# Antibody Fv contacts with a RelE/ParE family toxin

The target is a bacterial type II toxin-antitoxin system RelE/ParE family toxin.

Target sequence: MDIVIESTSGFEKDLDQLGKDDKAITVKKINDCASLFPTQKKHVYRKLHRFPLLSGLNGYESSLYTLKVSQKLRVILAINEDPIFGQVIFTLFRVVKCDDLAKTYQSIAKSLYQEISHHHDREIAQLS

Starting Fv, numbered sequentially along each chain: VH: EVQLVESGAEVKKPGSSVKVSCKASGDTFKYHYMSWVRQAPGQGLEWMGGIIAVFGQTNYAQKFQGRVTITADESTSTAYMELSSLRSEDTAVYYCARGGSLGVRHRHGGTPMDVWGQGTTVTVSS VL: QSALTQPASVSGSLGQSVTISCTGSSSNIGGGYIVSWYQQHPGKAPNLMIYDSNRGSGVSNRFSGSKSGNTASLTISGLQAEDEADYYCSSRDSSLGYVFGGGTKLTVL

All structures are computed, and each verdict on binding comes from a predicted score for the interface, not from measurement.

## CDR-H1 and other binding loops

The first step combines heavy-chain Y33L with light-chain L96I. Heavy-chain Tyr33 rests against target Phe85, while light-chain Leu96 has no lasting contact. The result is a predicted gain, and the pair enters the baseline. Leu33 now meets target Ile84, and Ile96 stays unengaged. A better fit at heavy-chain position 33 is plausible, but neither replacement is tested alone.

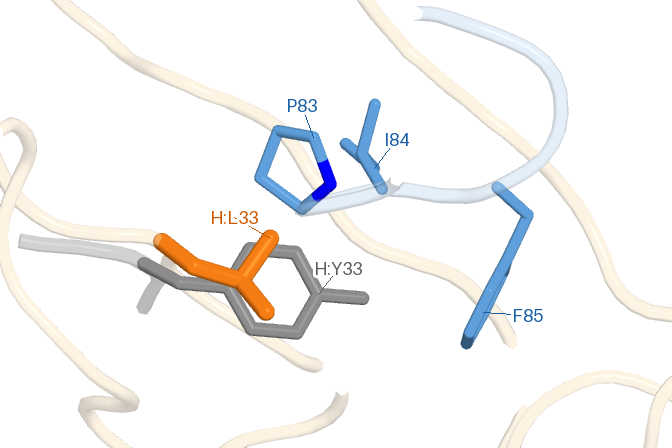
Heavy-chain Y33L, with the old side chain gray, the new one orange, and target Pro83, Ile84 and Phe85 blue. These views use one predicted model apiece and draw its polar contacts as dashes; the text counts only contacts that most of the models share.

Light-chain G58M replaces a CDR-L2 glycine with no stable target contact. Predicted binding is essentially unchanged, and the baseline stays. Methionine also finds no partner, which probably explains the tie.

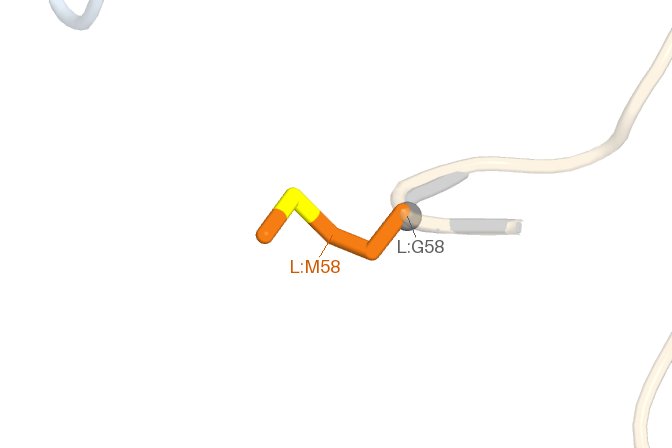
Light-chain G58M, with the old binder overlaid on the new pose and no target residue near enough to draw.

Heavy-chain H106P replaces a CDR-H3 histidine lying against target Tyr60. The variant is about level by the score and is not kept. Proline leans on the same ring, suggesting that this contact does not require histidine.

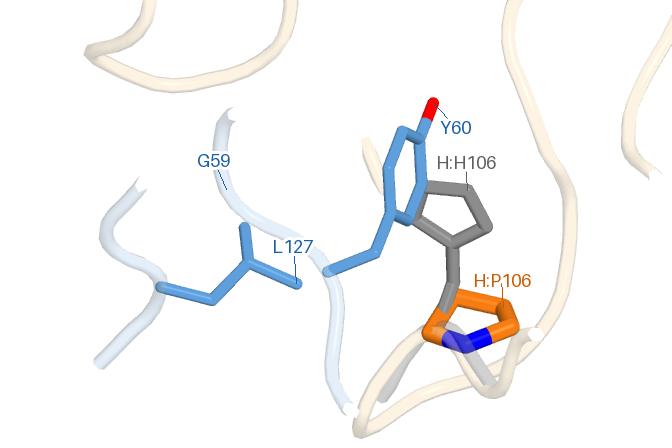
Heavy-chain H106P beside target Gly59, Tyr60 and Leu127.

Heavy-chain Y31F and L33K come together in CDR-H1, where Tyr31 touches target Phe93 and Leu112, and Leu33 touches target Ile84. A large predicted loss follows, and both are dropped. The complex cannot be modelled reliably, so the new contacts are unknown. A charge beside a hydrophobic patch could be costly, though the missing tyrosine hydroxyl may also matter.

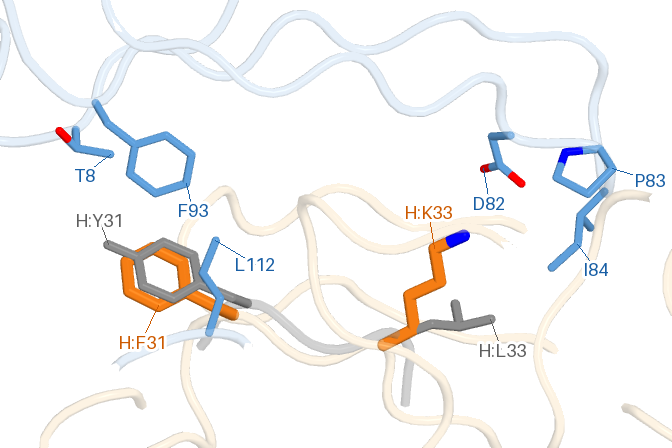
Heavy-chain Y31F and L33K, with target residues including Ile84, Phe93 and Leu112.

## The surfaces around target Tyr60 and Phe85

The next step pairs heavy-chain V104E with light-chain Y98E. Val104, in CDR-H3, sits against target Tyr60 and Tyr113, and Tyr98, in CDR-L3, against target Phe85. The pair is predicted to impair binding severely and is discarded. Heavy-chain Glu104 keeps the backbone hydrogen bonds to target Ser63 and Asn80 but trades both tyrosines for target Ile116, while light-chain Glu98 disengages. Charged groups probably suit these aromatic surfaces poorly, although the two effects cannot be separated.

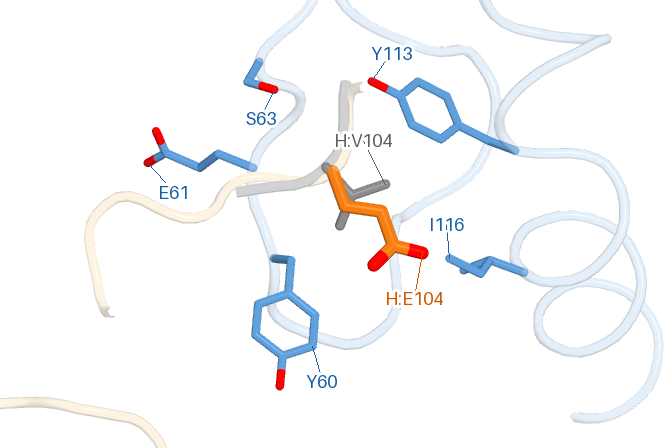
Heavy-chain V104E among target Tyr60, Glu61, Ser63, Tyr113 and Ile116.

Heavy-chain N59M alters a CDR-H2 asparagine that touches target Ile84 and Phe85 and hydrogen-bonds to their backbone. It is inferior by the score, so asparagine stays. Methionine still touches both residues but loses the hydrogen bonds, which suggests that packing alone cannot stand in for the amide.

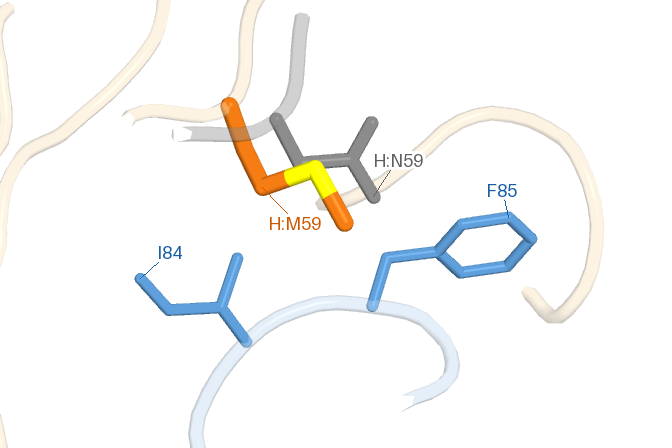
Heavy-chain N59M beside target Ile84 and Phe85.

Light-chain Y98L exchanges the tyrosine on target Phe85 for a smaller nonpolar residue. There is no clear predicted change, and the baseline stands. Leucine only grazes target Phe85, so close aromatic contact from this position seems dispensable.

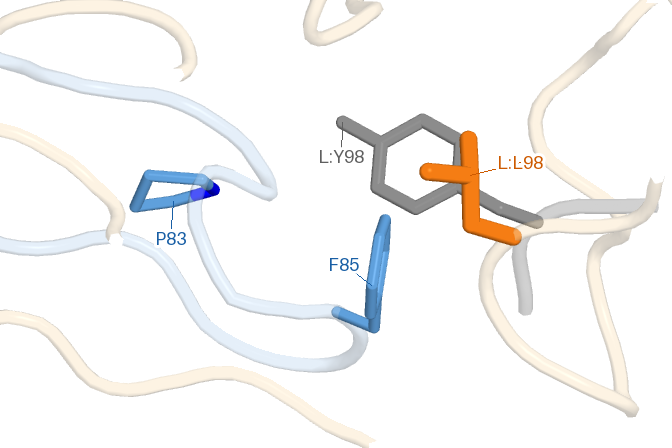
Light-chain Y98L near target Pro83 and Phe85.

Heavy-chain H106N again replaces the histidine on target Tyr60. Predicted binding holds about steady, and the replacement is not adopted. Asparagine leaves that ring and brushes target Asn80, Glu81 and Pro83. Together with the proline result, this implies that the side chain contributes little.

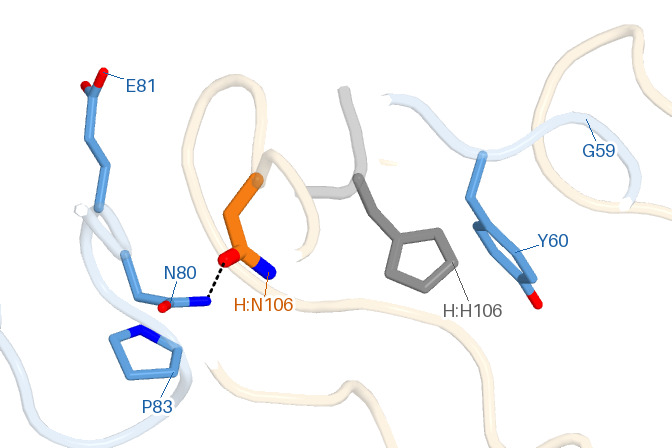
Heavy-chain H106N with target Gly59, Tyr60, Asn80, Glu81 and Pro83.

## The target's strands and adjoining helix

Heavy-chain Q57D replaces a CDR-H2 glutamine that lies against target Glu6 and hydrogen-bonds to it. By the score the variant is comparable to the baseline, which is retained. Aspartate puts a negative charge near that glutamate, while heavy-chain Arg105 gains a salt bridge to target Glu61 and the light-chain Arg55 backbone bonds to target Asn58. These additions may offset the repulsion, or the original bond may be worth little.

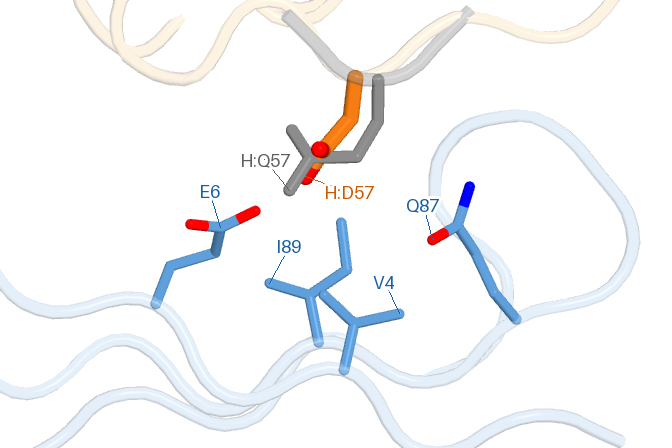
Heavy-chain Q57D near target Val4, Glu6, Gln87 and Ile89.

Heavy-chain V104E returns, now with light-chain R92Y. The valine contacts target Tyr60 and Tyr113, while the CDR-L3 arginine forms a salt bridge with target Asp82 and touches target Phe85. The predicted loss is large, and the pair is rejected. No dependable structure emerges to explain it. Both steps containing V104E fare badly, which casts suspicion on the glutamate without isolating it.

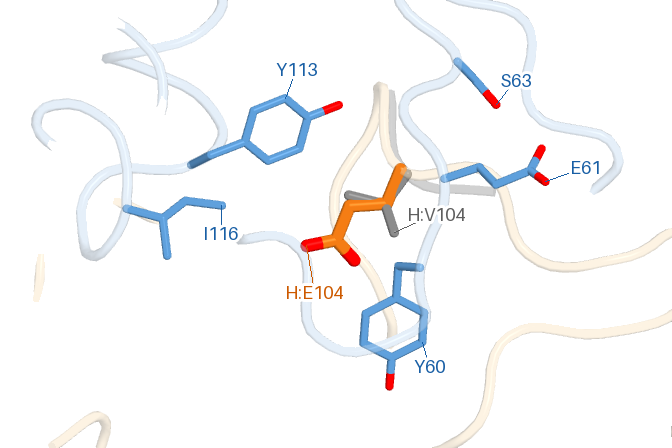
Heavy-chain V104E in this pairing, with target Tyr60, Glu61, Ser63, Tyr113 and Ile116.

Heavy-chain G103F adds a bulky side chain to a CDR-H3 glycine whose backbone hydrogen-bonds to target Ser63, Asn80 and Tyr113. This is predicted to impair binding, and glycine remains. The ring reaches target Ala78, Thr91, Phe93 and Leu112, but heavy-chain Tyr31 loses its hold on the latter two, and the bond to target Asn80 passes to heavy-chain Leu102. Phenylalanine appears to compete for a surface the antibody already covers.

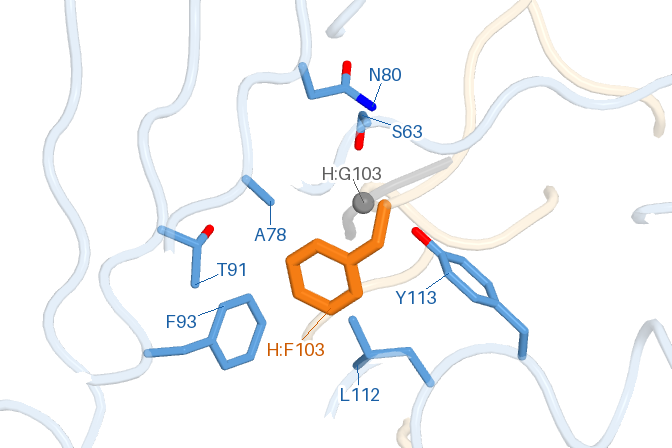
Heavy-chain G103F among target Ser63, Ala78, Asn80, Thr91, Phe93, Leu112 and Tyr113.

Heavy-chain S101N changes a CDR-H3 serine in faint contact with target Asn80 and Leu112. The step is roughly neutral by the score and is not carried forward. Asparagine hydrogen-bonds to the backbone of target Leu112, while neighbouring bonds rearrange and heavy-chain Gly103 loses its link to target Asn80. The changes may simply cancel.

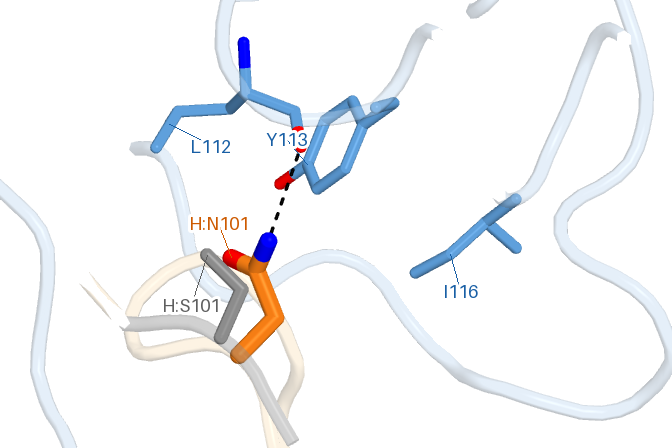
Heavy-chain S101N beside target Leu112, Tyr113 and Ile116.

Heavy-chain L102E is combined with light-chain S57Q. The CDR-H3 leucine rests on target Asn80 and Thr91, and the CDR-L2 serine just reaches target His119. The variant is far inferior by the score and is set aside. Its placement on the target is too uncertain to read contacts from. Burying a charge in place of leucine is the likelier cause, but the glutamine cannot be excluded.

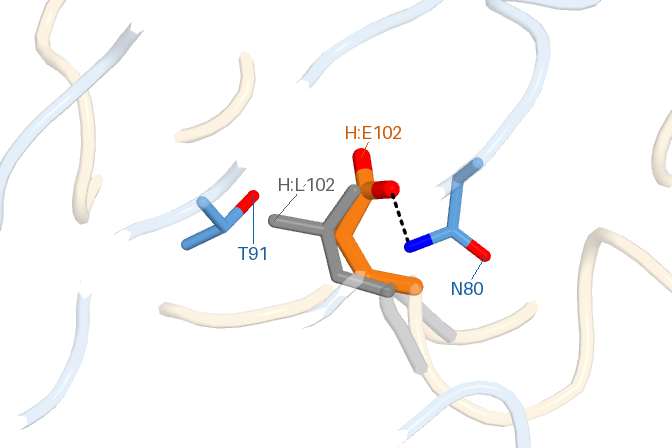
Heavy-chain L102E with target Asn80 and Thr91.

## CDR-H2 and the light-chain loops

Heavy-chain Q57L revisits the glutamine bonded to target Glu6. It is predicted to improve binding and joins the baseline. Leucine settles against target Ile89, while heavy-chain Val104 reaches target Ile116 and heavy-chain Arg105 forms its salt bridge with target Glu61. That bridge also appears with aspartate at position 57, without benefit, so the added nonpolar packing is the more convincing explanation.

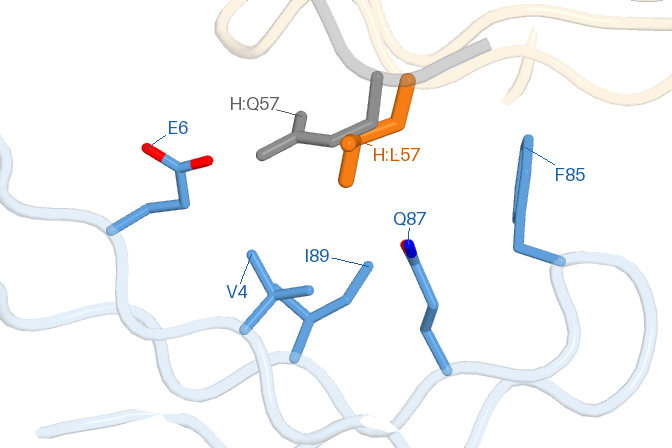
Heavy-chain Q57L among target Val4, Glu6, Phe85, Gln87 and Ile89.

Light-chain R92Y is now made alone, in a baseline where the arginine has no persistent target contact. It brings a large predicted gain and is kept. Tyrosine lies against target Pro83 and Ile84, and its ring probably covers this nonpolar loop better than a flexible, charged side chain does. The result also points to heavy-chain V104E as the problem in the earlier pairing, although the baseline has since changed.

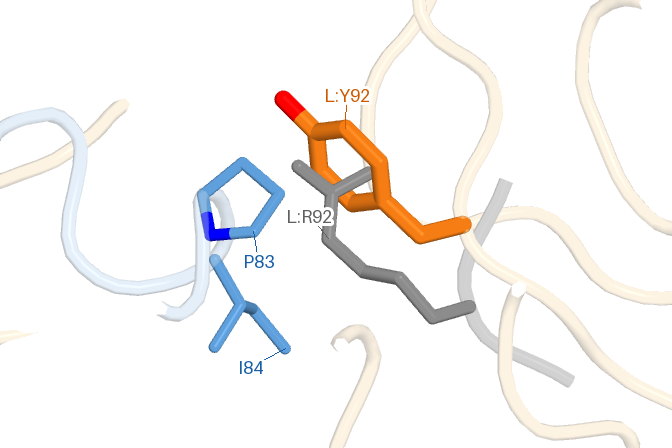
Light-chain R92Y beside target Pro83 and Ile84.

Light-chain S57A removes the hydroxyl from a serine that now sits against target His119. Predicted binding hardly moves, and serine is retained. Alanine keeps the contact and adds a backbone hydrogen bond to the same histidine, so the hydroxyl seems unimportant.

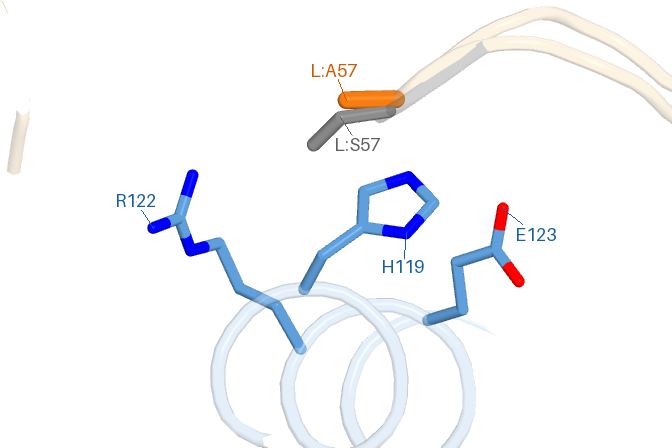
Light-chain S57A near target His119, Arg122 and Glu123.

Heavy-chain I52E replaces a CDR-H2 isoleucine in contact with target Phe85. The outcome is a predicted loss, leaving the baseline as it is. Glutamate still touches the ring, but a carboxylate there probably sheds water without gaining a polar partner. In CDR-H3, Val104 also loses contact with target Ile116, and His106 with target Tyr60.

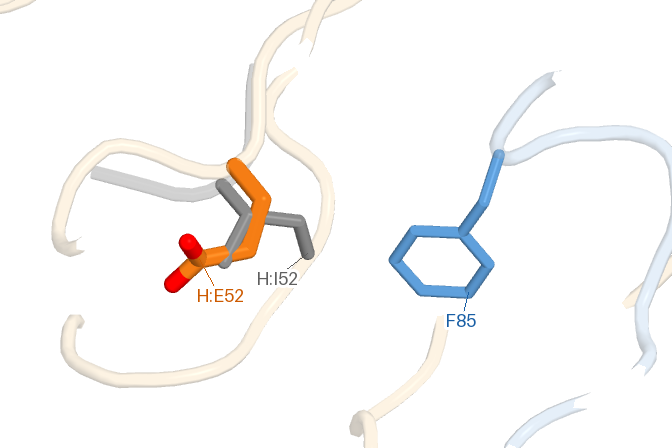
Heavy-chain I52E beside target Phe85.

## The interface as a whole

The best design carries heavy-chain Y33L and Q57L with light-chain R92Y and L96I. It is far superior to the start by the score, and its interface is modelled with confidence.

Final Fv: VH: EVQLVESGAEVKKPGSSVKVSCKASGDTFKYHLMSWVRQAPGQGLEWMGGIIAVFGLTNYAQKFQGRVTITADESTSTAYMELSSLRSEDTAVYYCARGGSLGVRHRHGGTPMDVWGQGTTVTVSS VL: QSALTQPASVSGSLGQSVTISCTGSSSNIGGGYIVSWYQQHPGKAPNLMIYDSNRGSGVSNRFSGSKSGNTASLTISGLQAEDEADYYCSSYDSSIGYVFGGGTKLTVL

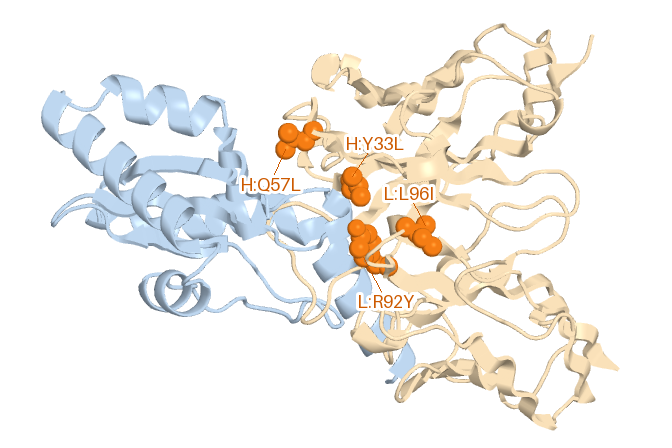
The final complex, with the target pale blue, the binder pale orange, and side chains that differ from the start as orange spheres.

The predictions favor nonpolar cover for target Pro83, Ile84 and Phe85, supplied by light-chain Tyr92 and heavy-chain Leu33 and Ile52. Heavy-chain Leu57 extends that cover to target Ile89. At heavy-chain position 59, they prefer an asparagine that can hydrogen-bond to the target backbone.

In CDR-H3, they favor a glycine at heavy-chain position 103 between hydrophobic Leu102 and Val104. This stretch offers backbone hydrogen bonds to target Ser63, Asn80 and Tyr113, places valine against target Tyr60, and leaves target Phe93 and Leu112 to heavy-chain Tyr31. Heavy-chain positions 101 and 106 and light-chain positions 57, 58 and 98 tolerate the single replacements tried, without predicted benefit.

The predictions disfavor bulk that displaces an existing contact, and charge in place of hydrophobic packing. The evidence against charge is direct at heavy-chain position 52, and comes only from paired replacements at heavy-chain positions 33, 102 and 104.